The target is a group 1 truncated hemoglobin from Minwuia thermotolerans: MPSMYKRVGGAATVKRIVAEYHEGLSGVPYFSSRFENTDMEELADRHRRFLTWVLDGPAAFDSAEDRRRVAERRLPPEAFDGAMSVLRSVLDRHLGGSADIEHVMRAVQRREPLIVNPDDEDG

The starting design is a minibinder of 82 residues: EEEEEEEEEEEIARELIRAIKRRLKELRKNFASESDEEQQEFIKEIEEDLDEMEEELKKGGASSSSVIAIAIAIIMLILELL

Structure prediction before any mutation:
């Protein structure tokens, strides 16, 4: 069987999804401000590599640096809310009408404590 | 027919879930030798959600399109941390 990466449309699909997500996030104040100081080409490349890798495509996402960056991020609640709205929009565009979007958003909401407020912050 | 489309969607959903679980397990193992317990728990909880979704799909309690959407949502959520 072809890899999931090829079944979803390969590089073109991955590029579109990442672009749609970043474009949506640029409409959220927190991310818009963060993007001003971000190499957006490098960010998009990293996200495309991750998505390609997780879909079993021709990419590597196994460097310690790639995974270390995941560990160093935190979001305020309003940024998480904005990201959820963007995520809903992207999913609706690609899966529209046939998916249980409420179930999806509930699963994402359960992850908020790990993304918004890591427990080890006391200061 | 509609039945054939549903069987194809279920197969795609199962393959997507398996691919994501495999990669998340690899990611979690890399954190296991580090002091990144928050990220390990985050990934582990995602793996558990994927297990639940797979079980709901087998029992007919969730549609294939819902399972695919949840899997993609989880991927996009991880992208926020990258």
């Amino acid at each position: 069987m072809p890899s999931m990466y090829k079944r979803v449309g390969g590089a073109a699909t991955v590029k579109r999804i990442v672009a749609e997500y970043h474009e949506g996030l640029s409409g959220v104040p927190y991310f818009s401000s963060r993007f001003e100081n971000t190499d957006m080409e490098e960010l998009a490349d990293r996200h495309r590599r991750f998505l390609t890798w997780v879909l079993d495509g021709p990419a590597a996402f196994d460097s310690a640096e790639d995974r270390r960056r995941v560990a160093e991020r935190r979001l305020p609640p309003e940024a998480f809310d904005g990201a959820m709205s963007v995520l809903r929009s992207v999913l609706d565009r690609h899966l529209g009408g046939s998916a249980d979007i409420e179930h999806v958003m509930r699963a994402v909401q359960r992850r908020e404590p790990l993304i918004v407020n890591p427990d080890d912050e006391d200061g | 027919e509609e039945e054939e489309e549903e069987e194809e969607e279920e197969e795609i959903a199962r393959e997507l879930i398996r691919a994501i679980k495999r990669r998340l397990k690899e990611l979690r193992k890399n954190f296991a030798s580090e002091s990144d317990e928050e990220q390990q728990e985050f990934i582990k909880e995602i793996e558990e959600d994927l297990d639940e979704m797979e079980e709901e799909l087998k029992k007919g309690g969730a549609s294939s399109s819902s399972v695919i959407a949840i899997a993609i949502a989880i991927i996009m959520l991880i992208l926020e941390l990258l």

The site is a largely helical groove in the target, lined by hydrophobic residues such as Y21, F50, V54, L87 and V108 and bordered by charged ones, including R7, D56, R67 and R111. The binder lays its third helix in the groove, with helices 1 and 2 along the edges. All structures and effects reported here come from computational prediction, and none is measured. Each mutant is compared with its parent, the best design up to that point.

The first mutant combines R23K, E38F and E80L. In helix 1, R23 lies against target W53 and V54 and forms a salt bridge with D56. E38, in helix 2, has no steady contact, and E80, in helix 3, hydrogen bonds to target Y21. Under these edits, interaction with the target is predicted to be favoured, and the mutant becomes the parent. K23 keeps the salt bridge, F38 rests on target R74, and L80 settles among target Y21, L25, F31, L75 and A83. That mostly greasy pocket plausibly suits leucine better than a carboxylate, though no edit can be credited alone.

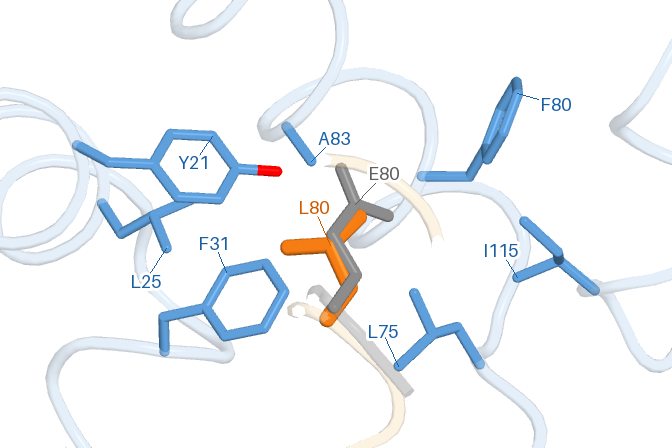
E80L among target Y21, L25, F31, L75 and A83, with the old side chain gray, the new one orange and target residues blue. Only one of the repeated predictions is pictured each time, with dashes for its possible hydrogen bonds; the discussion ignores those that don't recur across predictions.

Next come Q39N in helix 2 and L79Q in helix 3. Q39 hydrogen bonds to the backbone of target A71, while L79 sits against target Y21, H47 and F50. The modelled complex is likely no different in strength from the parent's, so neither edit is kept. The shorter N39 loses steady contact. Q79 gives up Y21 but still touches F50 and hydrogen bonds to H47, which may be enough to stand in for leucine.

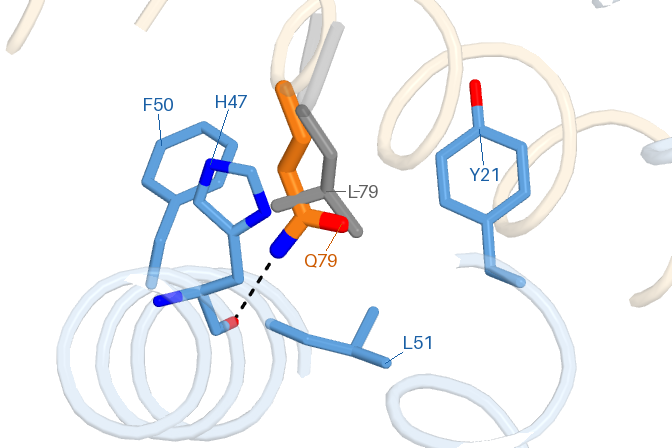
L79Q beside target Y21, H47, F50 and L51.

L81F enlarges a residue at the end of helix 3 that touches target V70 and R73. This variant's predicted engagement likely remains steady, and the parent stays. The ring lies against target L75 and I115 instead, apparently exchanging one set of contacts for another of similar worth.

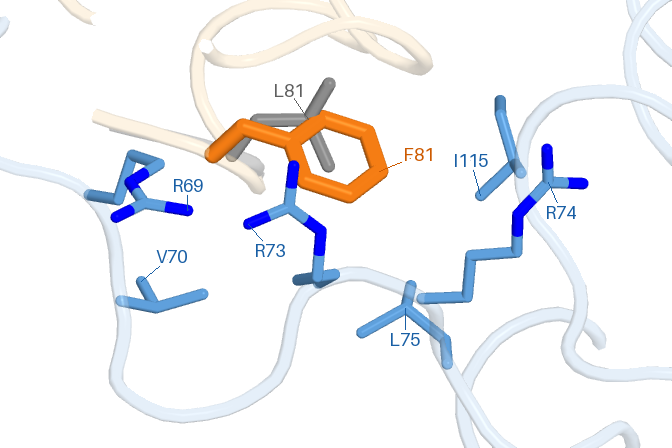
L81F with target V70, R73, L75 and I115.

A69F changes an alanine early in helix 3 that meets target V104. The prediction is a loss in affinity, and the edit is dropped. F69 reaches target H94 and L95, while binder S65 loses its hold on target S98 and A99. The ring may be too bulky to let this end of the helix sit close.

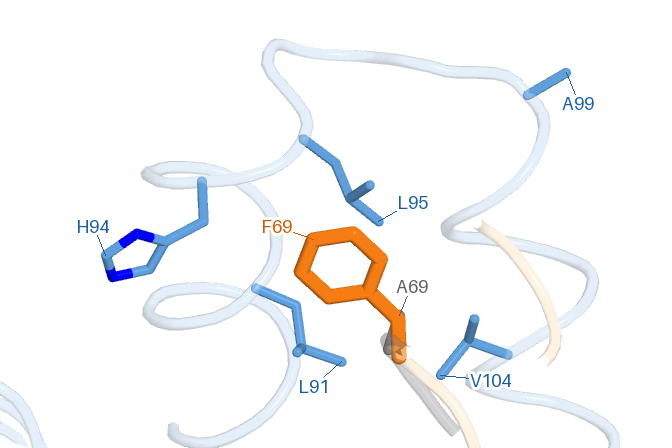
A69F near target L91, H94, L95 and V104.

E15R reverses a charge in helix 1, where E15 forms a salt bridge with target R7. Interaction with the target is expected to be unaffected, and the parent is retained. R15 rests on target M1 and the bridge is gone, suggesting that this peripheral ion pair contributes little.

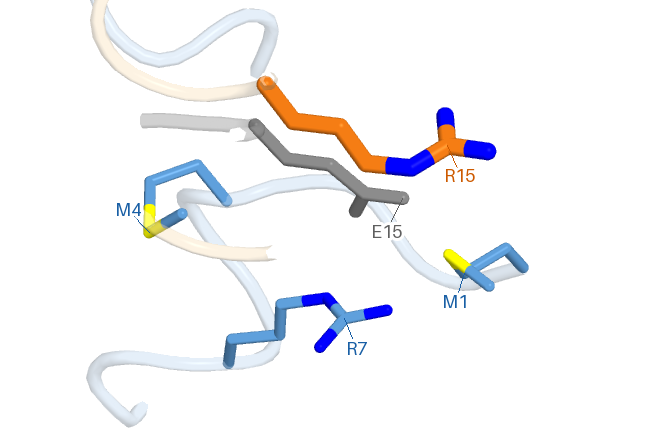
E15R beside target M1, M4 and R7.

R22K alters another helix 1 residue, an arginine paired with target D56. The complex bearing it is predicted to be about as tight as the parent's, and the edit is left behind. K22 makes no steady contact. Binder K23 also pairs with D56 in the parent, which may make the bridge from position 22 redundant.

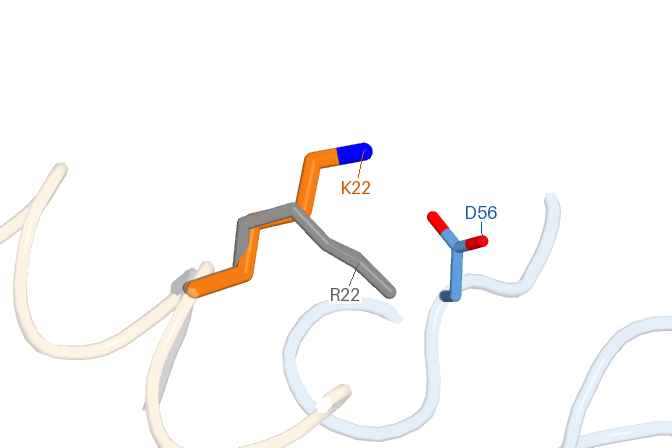
R22K and target D56.

L27R replaces a helix 1 leucine that lies against target F61 and R67. Engagement likely fades in the model, so the parent stands. R27 only grazes target D66, R67 and V70, and binder N30 loses touch with R67. The probable cost is giving up the leucine's packing while bringing a positive charge near a target arginine.

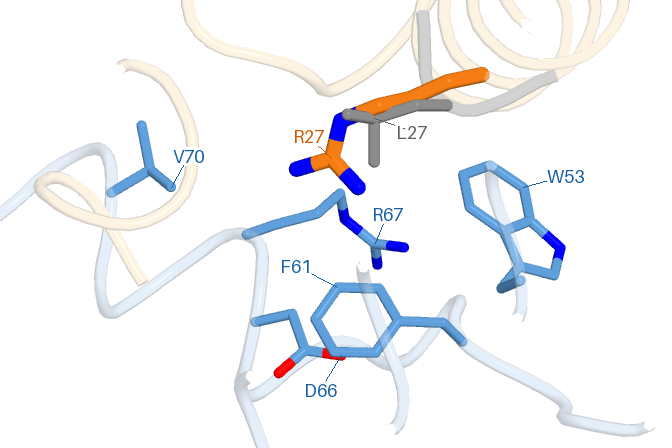
L27R among target W53, F61, D66, R67 and V70.

E8N and R22L are tried together in helix 1. E8 has no steady partner, and R22 has its salt bridge to target D56. No change in affinity is predicted, and neither edit carries forward. Neither N8 nor L22 holds a contact. Together with the lysine result, this suggests that the bridge from position 22 is dispensable.

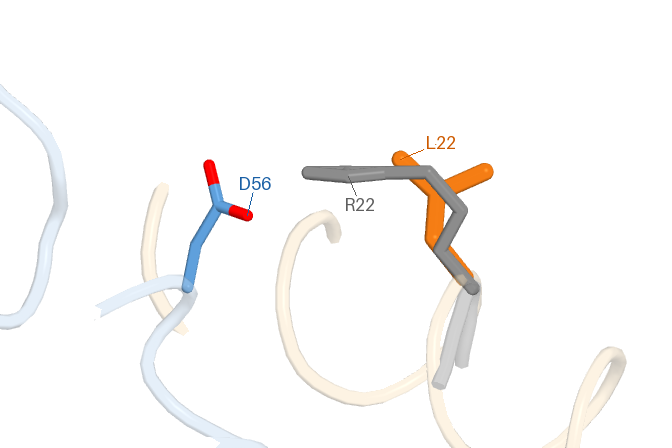
R22L and target D56.

I70V, A73R and L77G all fall on the groove-facing side of helix 3. I70 touches target V104 and A107, A73 touches L87, and L77 touches V108, R111 and I115. Under this combination, interaction is predicted to be strongly disfavoured, and the mutant is discarded. The model cannot place the binder with confidence, so there are no new contacts to read. Arginine would push a large charged group into a hydrophobic spot, and glycine would remove packing and weaken the helix. Either could be responsible, and the valine's share is unknown.

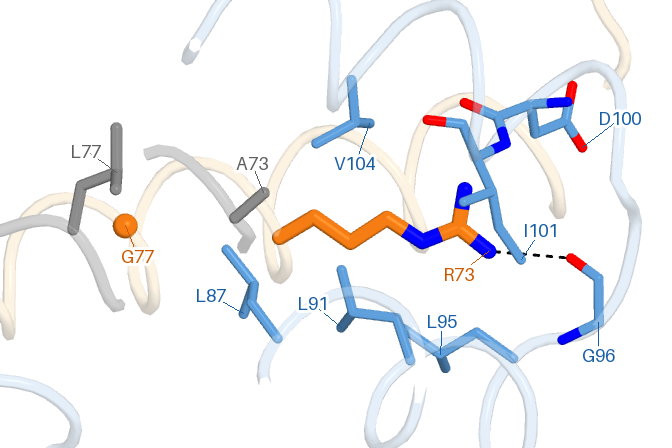
A73R and L77G, shown with target L87, L91, L95 and V104.

E15I returns to the glutamate that pairs with target R7. The computed complex is likely no tighter or looser than the parent's, which stays in place. I15 leans on target M4. An acid, a base and a hydrophobic residue all fare alike here, so the position seems permissive.

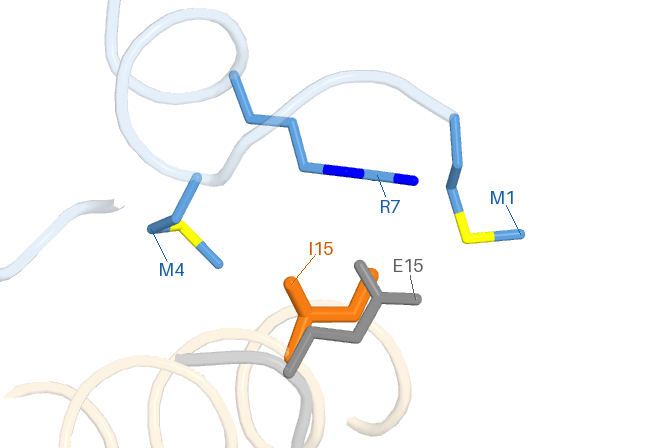
E15I beside target M1, M4 and R7.

I20L and K23E change the face of helix 1 that meets target V54. I20 touches that valine, and K23 lies across target W53 and V54 while pairing with D56. Predicted engagement weakens, and both edits are dropped. L20 still touches V54. E23 hydrogen bonds to W53, but the bridges to D56 from binder positions 22 and 23 both disappear. Placing an acid near D56 is the likelier cause, although the two edits are not separated.

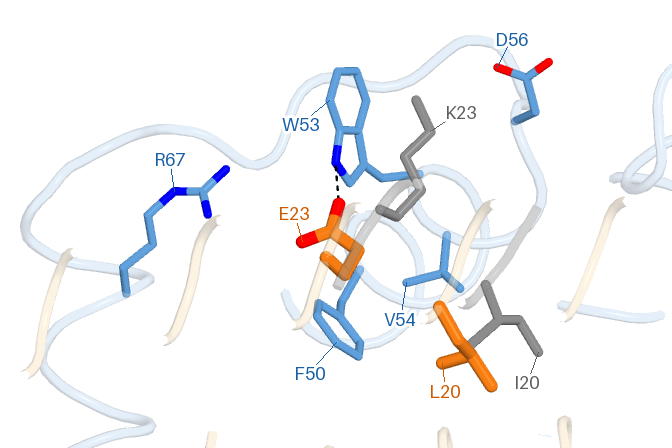
K23E and I20L with target F50, W53, V54 and D56.

I70W and M76T swap sizes in opposite directions along helix 3. I70 rests on target V104 and A107, and M76 reaches in among target I17, Y21 and L87. The computed result is a loss in affinity, leaving the parent unchanged. W70 keeps the same partners, the shorter T76 no longer reaches I17, and binder S65 parts from target S98 and A99. An underfilled pocket at 76, crowding at 70, or both could explain it.

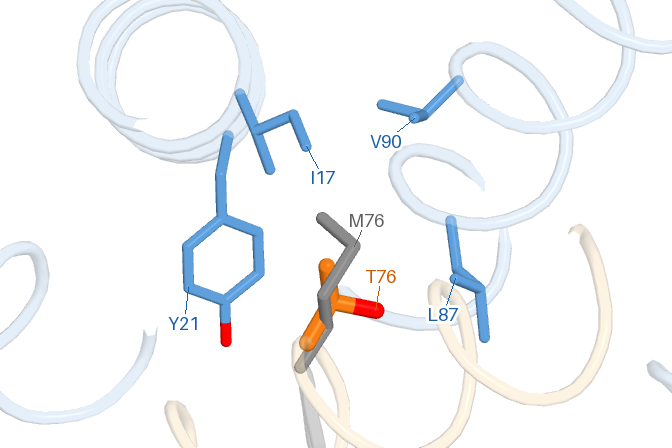
M76T among target I17, Y21, L87 and V90.

L16N makes a helix 1 position polar where leucine touches target M4. Interaction with the target is predicted to be favoured, and this mutant takes over as parent. N16 keeps the M4 contact and adds hydrogen bonds to target R7 and the backbone of P2, while binder I12 gains contact with M1, P2 and R7. An amide can both donate and accept hydrogen bonds, which probably helps it secure the target's N-terminal segment.

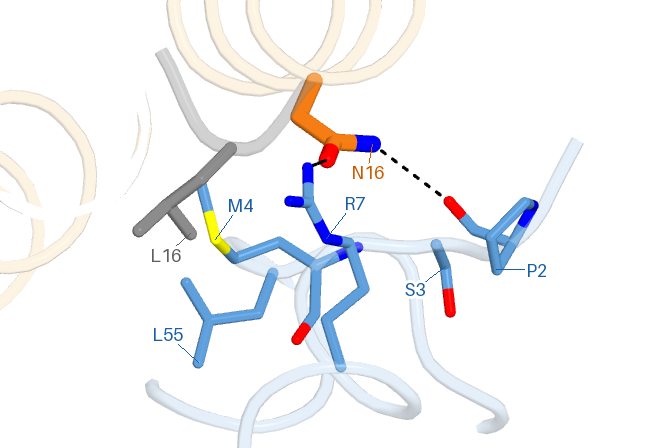
L16N with target P2, S3, M4 and R7.

I12M, K23W and I70Y are introduced together. I12 touches target M1, P2 and R7, K23 contacts W53 and V54 and pairs with D56, and I70 meets V104. The complex is predicted to be much looser than the parent's, and none of the edits is kept. M12 shifts to target M4 and R7, W23 lies against F50, W53 and V70, and Y70 moves to A107 and V108. The D56 bridge is lost, as are the hydrogen bonds from binder N16. Those losses may outweigh the new aromatic packing, but the blame cannot be divided.

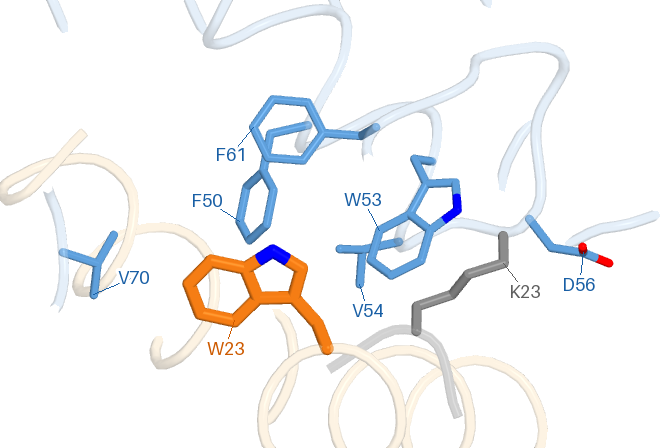
K23W among target F50, W53, V54, D56 and V70.

E26D and L27E edit neighbours in helix 1. E26 only brushes target W53, while L27 in this parent rests on target F50 and W53. Modelled engagement falls sharply, so the parent remains. D26 has no steady contact. E27 keeps W53 and hydrogen bonds to target S63, but leaves F50 and forms no salt bridge. A poorly compensated charge may contribute, though the contacts do not explain so large a drop.

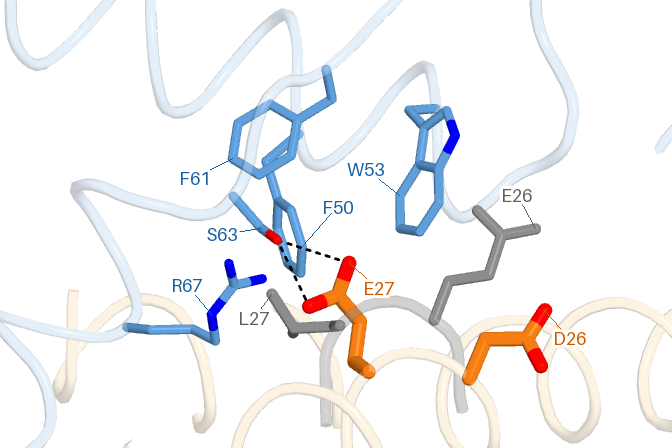
L27E and E26D near target F50, W53, S63 and R67.

L27D is paired with L81F. L27 again starts against target F50 and W53, and L81 against target I115. The prediction is a gain in affinity, and both edits pass into the new parent. D27 touches W53, hydrogen bonds to S63 and forms a salt bridge with R67, which binder F31 and Q39 now also contact. F81 spreads across target R73, L75 and I115. L81F alone made no difference in an earlier parent, which points toward D27 without proving it. Aspartate may place its charge against R67 in a way that the longer glutamate does not.

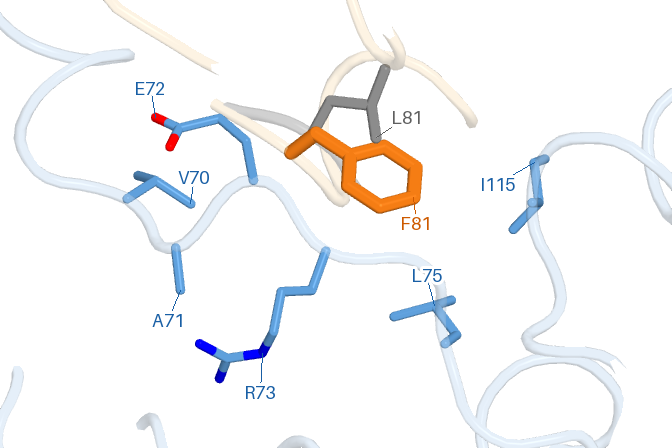
L81F with target V70, R73, L75 and I115.

F42A removes a helix 2 ring that lies against target R111 and I115. Under this edit, interaction is expected to be strongly disfavoured, and F42 is retained. A42 has no steady contact, and binder I20, I70 and F81 each lose a partner too. The ring probably both covers this patch and helps seat the helices around it.

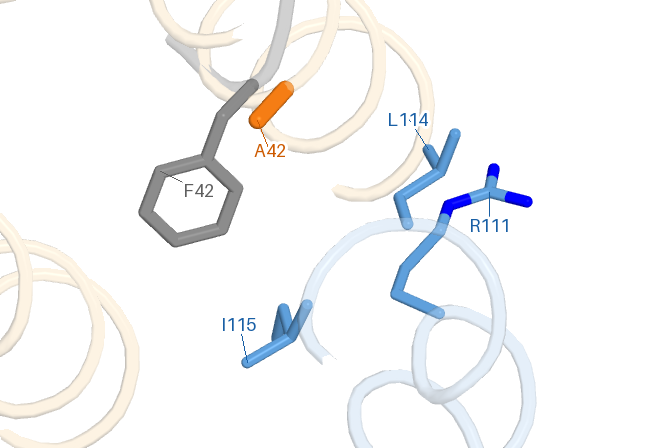
F42A beside target R111, L114 and I115.

The best design overall carries L16N, R23K, L27D, E38F, E80L and L81F. It is predicted to bind far better than the starting design, with a confidently modelled interface.

Its sequence is: EEEEEEEEEEEIARENIRAIKRKLKEDRKNFASESDEFQQEFIKEIEEDLDEMEEELKKGGASSSSVIAIAIAIIMLILLFL

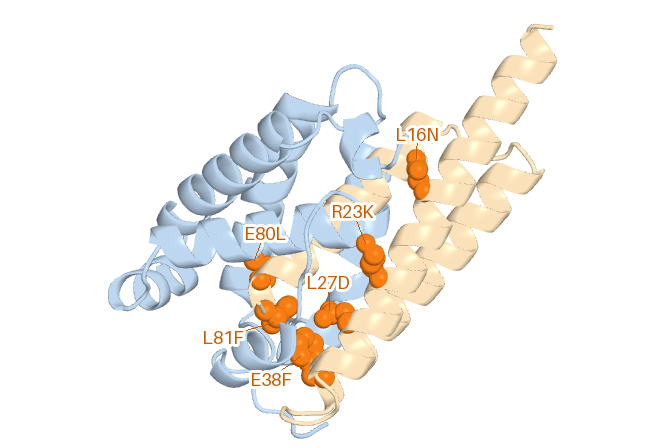
The final complex, with the target pale blue, the binder pale orange and side chains that differ from the start as orange spheres.

Against this target, the predictions favour a hydrophobic helix 3 whose side chains match the groove in size. That means alanine at binder positions 69 and 73, aliphatic residues at 70 and 77, methionine at 76 reaching target I17, and leucine at 80 beside target Y21 and L25. Position 81 accepts leucine or phenylalanine. On helix 2, the ring of F42 against target R111 and I115 has the clearest support from a single edit.

Along helix 1, the predictions favour well-placed polar groups: asparagine at 16 for target P2 and R7, a positive residue at 23 for target D56, and aspartate at 27 for target S63 and R67. The evidence for 23 and 27, as for 70, 73, 76, 77 and 80, rests largely on combined edits. Positions 15 and 22 tolerate varied chemistry, so a modelled salt bridge need not be an important one. The predictions argue against a bulky ring at 69, arginine at 27 and trimming F42. Less certainly, they also argue against aromatics at 70, an acid or tryptophan at 23, the E26D and L27E pair, and arginine at 73 with glycine at 77.